# Mutating a minibinder against an Acidobacteriota response regulator

The target was a two-component system response regulator from an Acidobacteriota bacterium.

Target sequence: MALMPGKAKILVIDDDDKALGIARRQLEAAGYDVITSESALKLPVIVQREKPDLVLLDVEMPALRGEHVLELSKMFDFLRNIPIVLHSAKSDEELQALVAKSSARGYIRKTANHLAFIQQIEKYVLDSTQGGA

Starting binder: NRLERLKREYRRMERNFERAFEKIKNSNASPEEVEKHFKALKIMMGYVRKEYRKEMRDARDGEGDDDDDEEDEA

A model of the two together, with the target as the first chain:
Amino acid sequence: MALMPGKAKILVIDDDDKALGIARRQLEAAGYDVITSESALKLPVIVQREKPDLVLLDVEMPALRGEHVLELSKMFDFLRNIPIVLHSAKSDEELQALVAKSSARGYIRKTANHLAFIQQIEKYVLDSTQGGA
Amino acid sequence: NRLERLKREYRRMERNFERAFEKIKNSNASPEEVEKHFKALKIMMGYVRKEYRKEMRDARDGEGDDDDDEEDEA
Repeated sequence: MALMPGKAKILVIDDDDKALGIARRQLEAAGYDVITSESALKLPVIVQREKPDLVLLDVEMPALRGEHVLELSKMFDFLRNIPIVLHSAKSDEELQALVAKSSARGYIRKTANHLAFIQQIEKYVLDSTQGGA
Repeated sequence: NRLERLKREYRRMERNFERAFEKIKNSNASPEEVEKHFKALKIMMGYVRKEYRKEMRDARDGEGDDDDDEEDEA
């Protein structure tokens, strides 16, 4: 009667279908359970239903910018403890500034190669499961 | 039963949005910040309502005969 380690569940939000497909393929190949959405507006519904362990959020979406999604997520009790990581083509300097003024756990640049991408995801997932605040 | 489950989800989500509005209203944020947060929250709420209404319509059309009452009461 051993408890099998489950795969972490990752929600990827990006309005670019190509970006969603790439991220899904990379994460599934690494063994993650993946949920995708083209709209940040669905975040509360998806989290309530699926309870992901990590949210990977594109900050350049036209309808509702990722920084607004971060601010709104603080207002929902059930979203407050879910780590949100920004996923963007912006520079390190720009992303560091966005993280510093938000509740985001960190960021991953879209220019990261596959290995770097997965290593960073693993880091954020591990930090969230070990009670990091 | 699918329709009733959707109605319960929708009511729970509405309560979550109401609490979020109250948090913004009772915050120490400036009036300008409060207005920005309200505007963004209203946009998100509008989208969520539209999605639930669509799902409930589809569940009603596909099933036909669910009671309007909730099955489970706390």

All structures and binding effects here were predicted from computer models, not measured.

## Trial 1

The binder mutations p.Leu41Asn and p.Glu51Asp made predicted binding much weaker. In the binder's second helix, Leu41 had rested against target Leu72 and Phe76, while Glu51 only grazed target Lys42. The variant could not be placed reliably, but putting a polar amide against hydrophobic residues was the likelier cause.

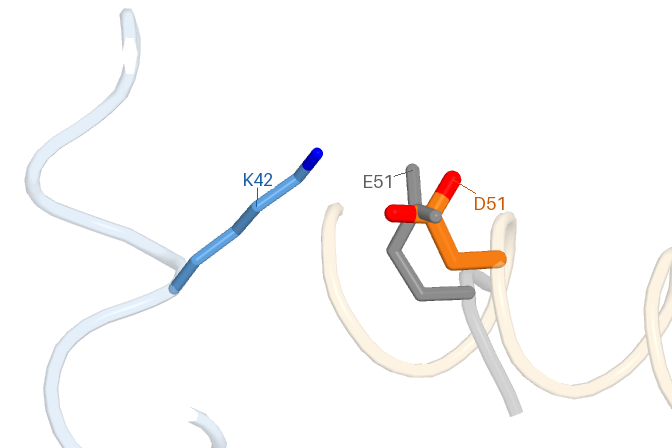
Binder p.Glu51Asp near target Lys42, overlaid on the parent's pose, with the old side chain gray, the new one orange and target residues blue. Here and below, any dashes link polar atoms that lie close in one sampled model; the discussion ignores those that don't recur across predictions.

## Trial 2

With p.Lys23Leu and p.Tyr52Phe, the design was a far poorer predicted binder, and its pose was uncertain. Lys23, in the binder's first helix, had touched target Met75 and formed a salt bridge with Asp77, which leucine cannot make. Binder Tyr52, beside target Val45, lost its hydroxyl. Either change could have mattered.

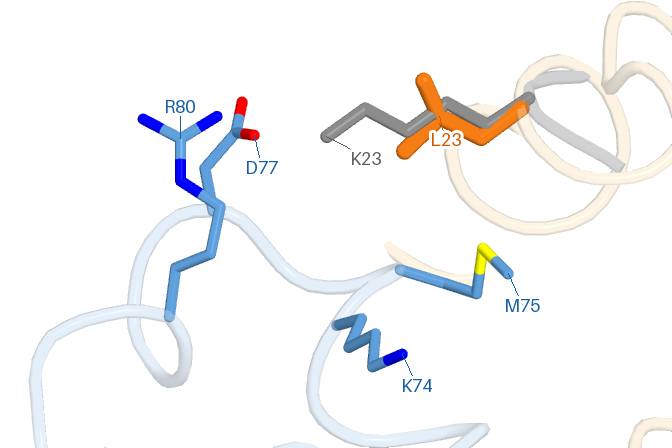
Binder p.Lys23Leu overlaid on the parent's pose, by target Met75, Asp77 and Arg80.

## Trial 3

Predicted binding was weaker after p.Glu9Ala and p.Arg12Glu. Binder Glu9 had paired with target Arg49, and binder Arg12 had lain against target Gln48. No dependable pose emerged, though removing a salt bridge and reversing a nearby charge plausibly loosened this end of the first helix.

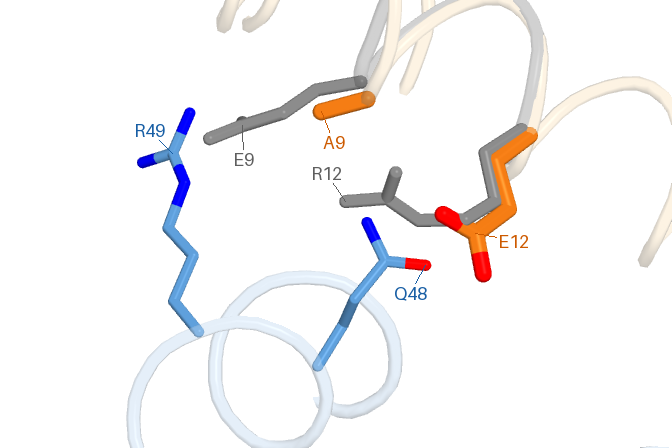
Binder p.Glu9Ala and p.Arg12Glu overlaid on the parent's pose, by target Gln48 and Arg49.

## Trial 4

Combining p.Phe17Tyr with p.Tyr47Glu gave a poorer predicted binder. Binder Tyr17 still met target Phe76, and binder Met44 gained target Leu64. However, binder Tyr47 had covered target Leu41 and Lys42, whereas glutamate reached only Leu41. The ring's broad surface may have been worth more than a charge complementary to lysine.

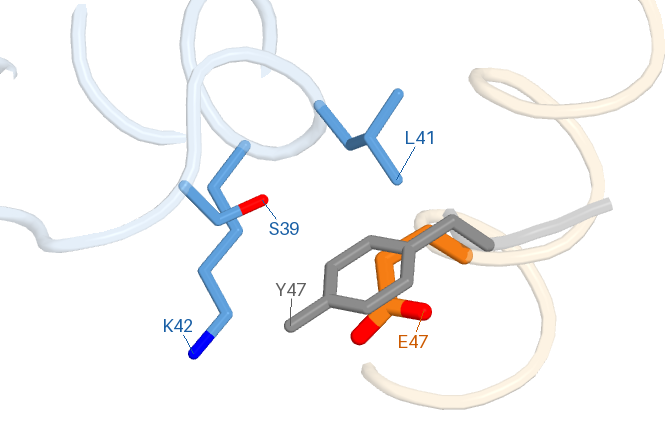
Binder p.Tyr47Glu beside target Leu41 and Lys42.

## Trial 5

The pair p.Leu41Lys and p.Glu51Arg left predicted binding far weaker. The binding geometry was unresolved, but both mutations looked chemically awkward. Lysine brought a charge toward target Leu72 and Phe76, and arginine added positive charge near target Lys42 and Arg49.

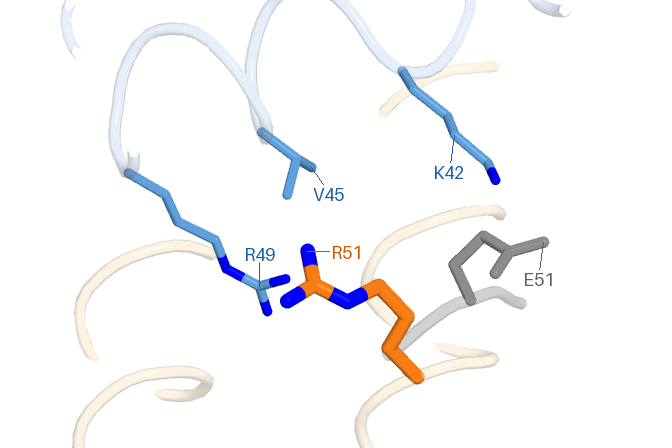
Binder p.Glu51Arg overlaid on the parent's pose, by target Lys42, Val45 and Arg49.

## Trial 6

A much poorer predicted binder resulted from p.Leu41Glu and p.Tyr52Met. No trustworthy pose showed whether methionine could replace tyrosine against target Val45. Binder position 41 had now fared badly with neutral polar, positive and negative side chains, suggesting that target Leu72 and Phe76 needed a hydrophobic partner.

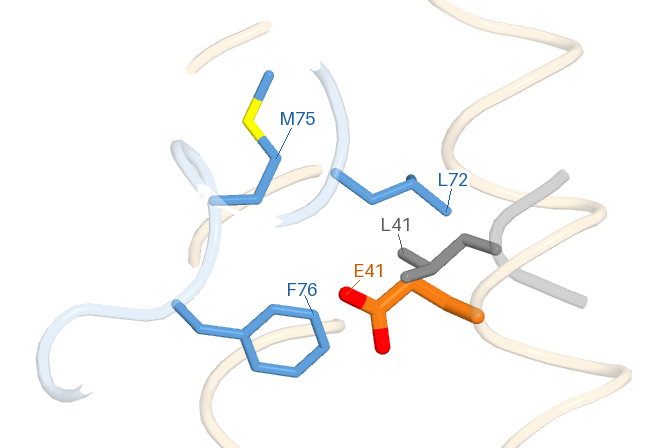
Binder p.Leu41Glu overlaid on the parent's pose, by target Leu72, Met75 and Phe76.

## Trial 7

Introducing p.Asn16Trp and p.Glu55Leu weakened predicted binding sharply. Binder Asn16 had hydrogen-bonded to target Gln48 while touching Phe76 and Phe78, and binder Glu55 had formed a salt bridge with target Arg49. The new arrangement was uncertain, but the hydrophobic replacements probably sacrificed both polar interactions.

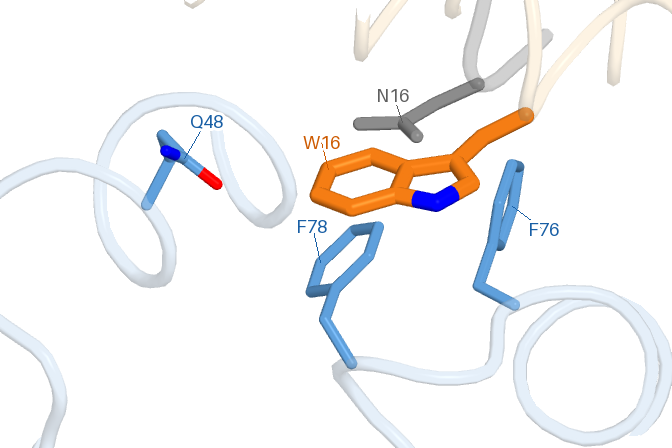
Binder p.Asn16Trp beside target Gln48, Phe76 and Phe78.

## Trial 8

After p.Lys23Gln and p.Tyr47Met, predicted binding was much weaker. Glutamine lacked the charge that had paired with target Asp77, and methionine lacked the flat ring that had covered target Leu41 and Lys42. The model did not settle on a pose, so both explanations remained tentative.

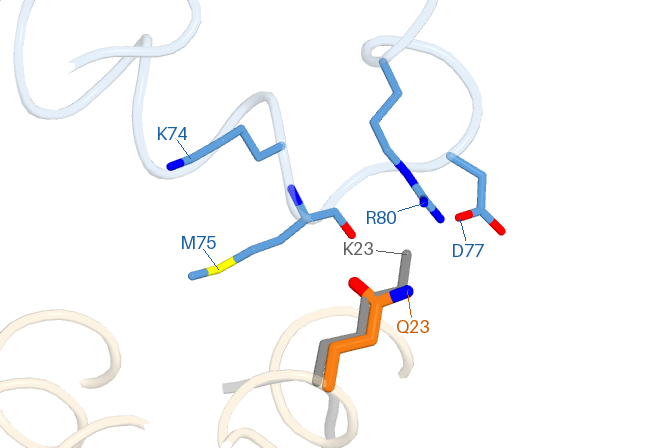
Binder p.Lys23Gln beside target Met75, Asp77 and Arg80.

## Trial 9

The variant carrying p.Leu6Tyr and p.Tyr47His was a far poorer predicted binder, with no reliable placement. Binder Leu6 had only brushed target Arg49. Histidine kept a ring at binder position 47, but one that was smaller and more polar, and perhaps less suited to target Leu41.

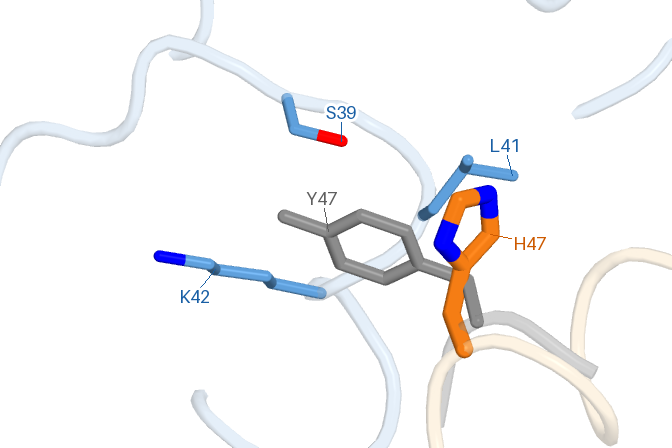
Binder p.Tyr47His overlaid on the parent's pose, by target Leu41 and Lys42.

## Trial 10

Predicted binding was essentially unchanged by p.Asn16Arg and p.Ile43Leu, and the parent was retained. Binder Arg16 preserved the hydrogen bond to target Gln48 and the contacts with Phe76 and Phe78, so a long polar residue apparently fitted. Binder residue 43 exchanged one hydrophobic partner, target Leu41, for another, Leu64.

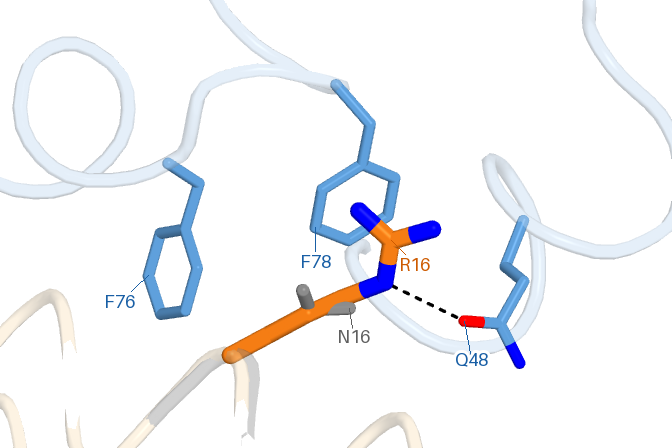
Binder p.Asn16Arg beside target Gln48, Phe76 and Phe78.

## Trial 11

Together, p.Tyr47Thr and p.Glu55Gln produced a poorer predicted binder. The short threonine kept target Leu41 but lost Lys42. Neutral glutamine only skimmed target Arg49, where glutamate had made a salt bridge. Lost surface and lost charge pairing may both have contributed.

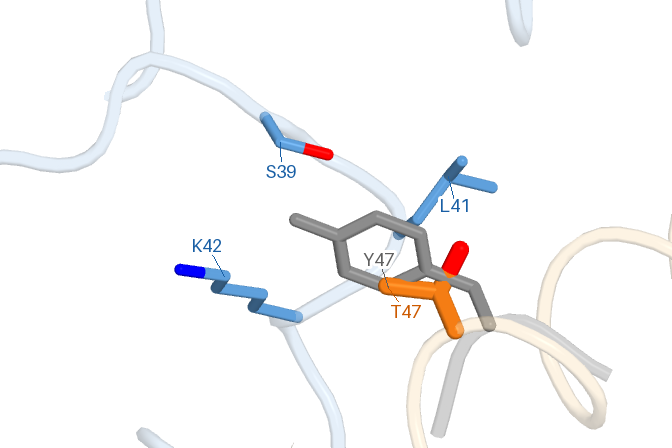
Binder p.Tyr47Thr beside target Leu41 and Lys42.

## Trial 12

With p.Asn16Ser and p.His37Leu, predicted binding was stronger, and this variant became the parent. Binder His37 had touched target Glu71, whereas leucine met Leu72, plausibly extending the hydrophobic interface. Binder Ser16 kept target Phe78 but gave up Phe76 and the Gln48 hydrogen bond, which therefore seemed dispensable. Elsewhere, binder Lys36 and Met44 gained target His68 and Val69, respectively, while binder Tyr52 left target Val45. Neither mutation could be credited alone.

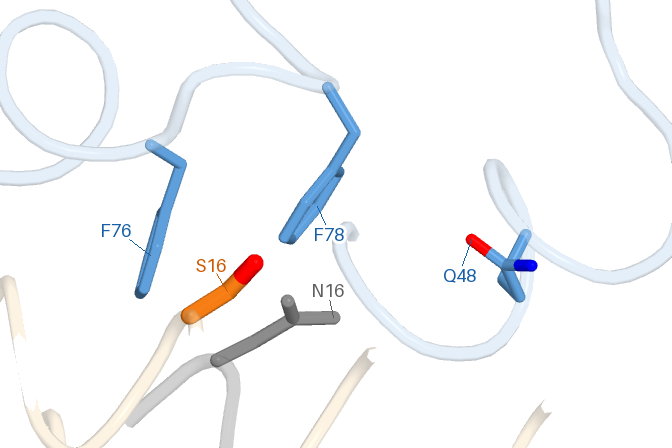
Binder p.Asn16Ser beside target Gln48, Phe76 and Phe78.

## Trial 13

The mutations p.Glu33Gln and p.Leu41Ile made a much poorer predicted binder. Isoleucine kept target Leu72 but missed Phe76, and binder residue 33 lost its faint contact with target His68. The parent's new Lys36 and Met44 contacts also vanished. Isoleucine branches closer to the backbone than leucine, so shape, as well as hydrophobicity, probably mattered at binder position 41.

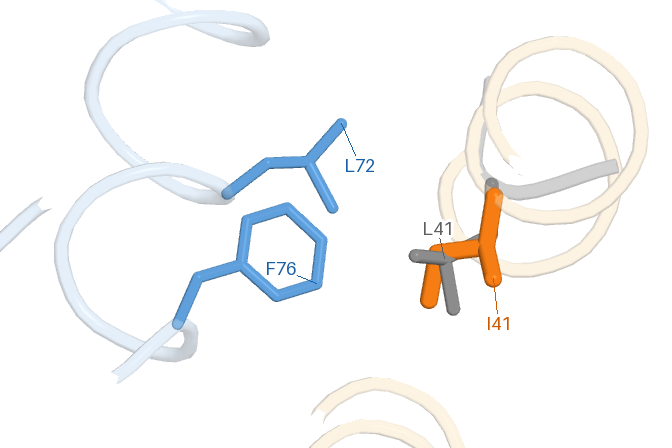
Binder p.Leu41Ile beside target Leu72 and Phe76.

## Trial 14

Predicted binding became far weaker with p.Ser16Leu and p.Ala40Val, and the pose was doubtful. Binder Ser16 had touched target Phe78, while binder Ala40 lay at the edge of target Leu41 and Leu72. Valine may have crowded that space. Alternatively, binder position 16 may have preferred polarity, having tolerated asparagine, arginine and serine.

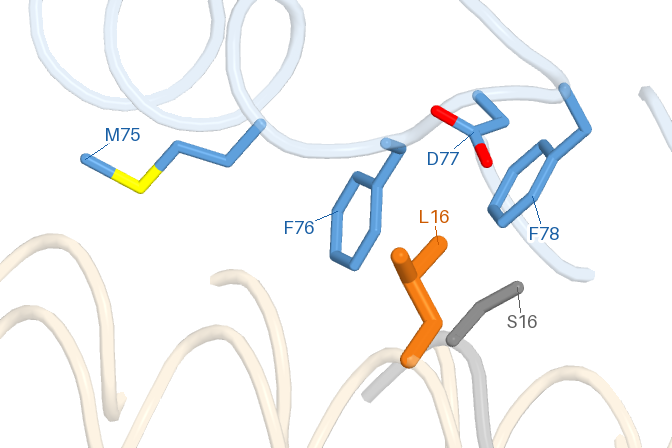
Binder p.Ser16Leu overlaid on the parent's pose, by target Phe76 and Phe78.

## Trial 15

Pairing p.Ile43Ser with p.Glu55Asp gave weaker predicted binding. Aspartate maintained the salt bridge to target Arg49, but serine scarcely reached target Leu41, which isoleucine had covered. Binder Met44 lost target Val69 and Phe76, although binder Ser16 gained Phe76. Reduced hydrophobic packing seemed the likelier cost.

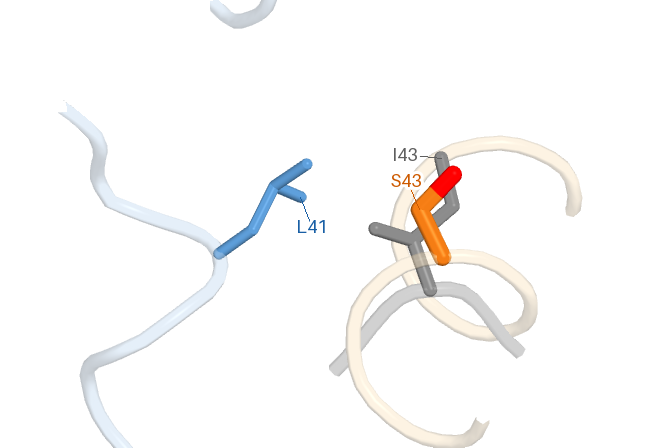
Binder p.Ile43Ser beside target Leu41.

## Trial 16

The design with p.Met13Ala and p.Met44Phe was a much poorer predicted binder and could not be positioned with confidence. Binder Met13 had contacted target Pro44, Gln48 and Phe78, while binder Met44 had nestled among target Leu41, Pro44, Val69, Leu72 and Phe76. Alanine probably left a gap, and rigid phenylalanine may have fitted less well than flexible methionine.

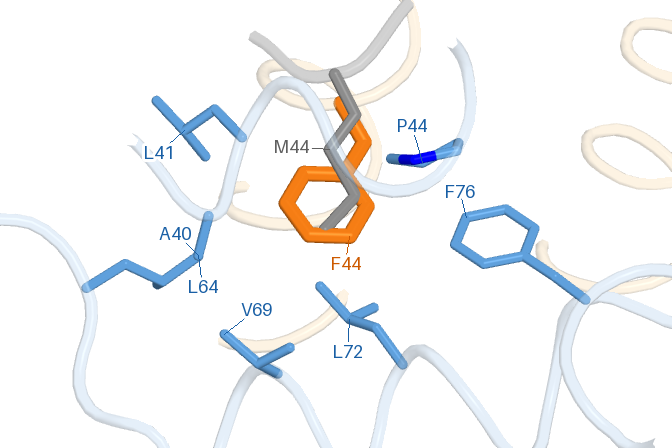
Binder p.Met44Phe among target Leu41, Pro44, Val69, Leu72 and Phe76.

## Trial 17

Adding p.Ala20Pro and p.Glu33Tyr yielded a better predicted binder, which became the parent. Binder Pro20 kept alanine's contact with target Phe76 and added Met75. Binder Tyr33 lay against target His68, which glutamate had only grazed. Binder Ala40 also gained target Leu64, although binder Met44 lost target Val69 and Phe76, and binder Arg19 approached the like-charged target Arg80. The added ring surfaces may have outweighed these costs, even though proline usually strains a helix.

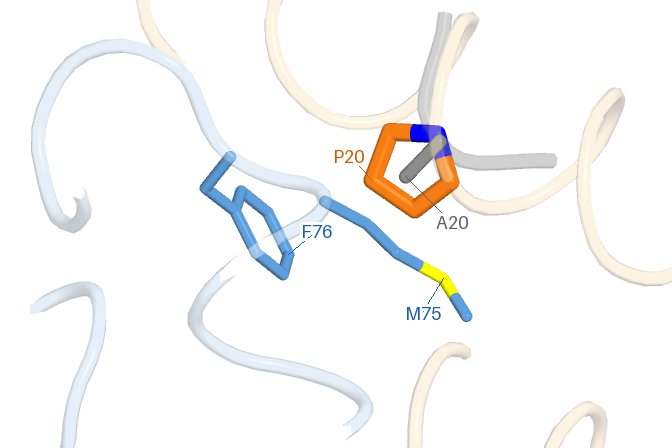
Binder p.Ala20Pro beside target Met75 and Phe76.

## Trial 18

With p.Met13Ala and p.Tyr47Glu, predicted binding was much weaker. Alanine lost target Pro44 and Phe78 and hardly reached Gln48. Glutamate this time retained both target Leu41 and Lys42, though binder Glu51 lost its packing against target Arg49. The shortened residue 13 offered the clearest explanation, but the loss of tyrosine may also have counted.

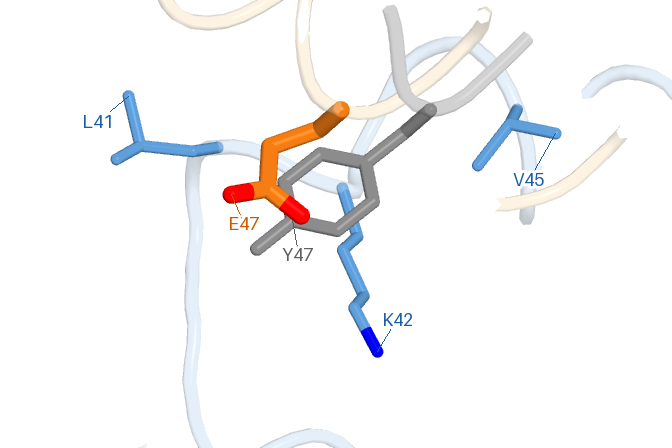
Binder p.Tyr47Glu beside target Leu41, Lys42 and Val45.

## Trial 19

A far poorer predicted binder came from p.Tyr33Glu and p.Asp67Pro. Restoring glutamate removed the contact with target His68, while binder residue 67, in a loop, made no lasting target contact before or after. This suggested that Tyr33 mattered, although an indirect effect of the proline could not be excluded.

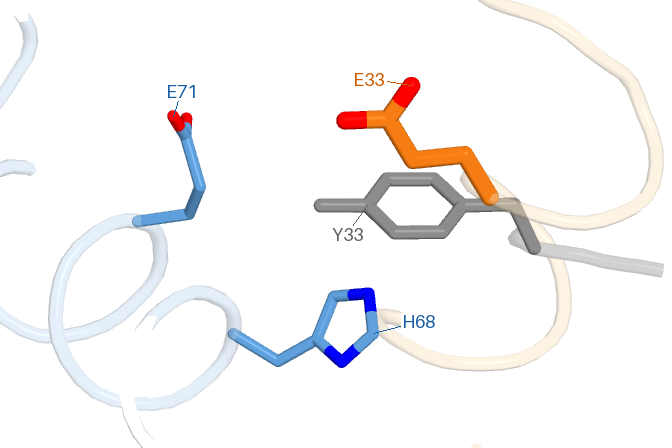
Binder p.Tyr33Glu beside target His68 and Glu71.

## The resulting design

The best design came from trial 17 and carried p.Asn16Ser, p.Ala20Pro, p.Glu33Tyr and p.His37Leu. Its predicted binding was far stronger than the starting binder's, and its interface was modelled with confidence.

Final binder: NRLERLKREYRRMERSFERPFEKIKNSNASPEYVEKLFKALKIMMGYVRKEYRKEMRDARDGEGDDDDDEEDEA

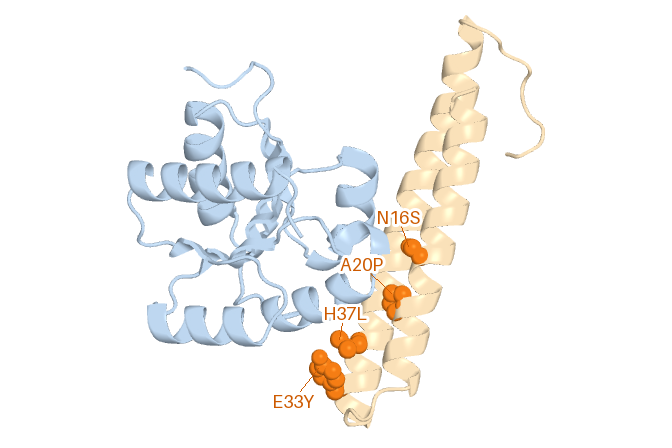
The whole final complex, with the target pale blue, the binder pale orange and side chains differing from the start as orange spheres.

## What the target wants

The predictions favored a closely fitted hydrophobic center, although paired mutations left individual contributions uncertain. In the binder's second helix, this meant Leu37 and Leu41 against target Leu72, with Leu41 also reaching Phe76, and flexible Met44 among target Leu41, Pro44 and Leu72. A branched hydrophobic residue at binder position 43 and tyrosine at 47 covered target Leu41, while binder Tyr33 met target His68.

In the first helix, the models favored binder Met13 and Phe17 over target Pro44 and the Phe76–Phe78 region, a polar residue at 16, and Pro20 against target Met75 and Phe76. At the edges, acidic binder residues 51 and 55 faced target Arg49, and a basic residue paired with target Asp77, first Lys23 and finally Arg19.

The changes to avoid, by these predictions, were polar residues or isoleucine at binder position 41, shrinking Met13 or Ile43, enlarging Ala40 or Met44, and replacing Lys23, Tyr33 or Tyr47.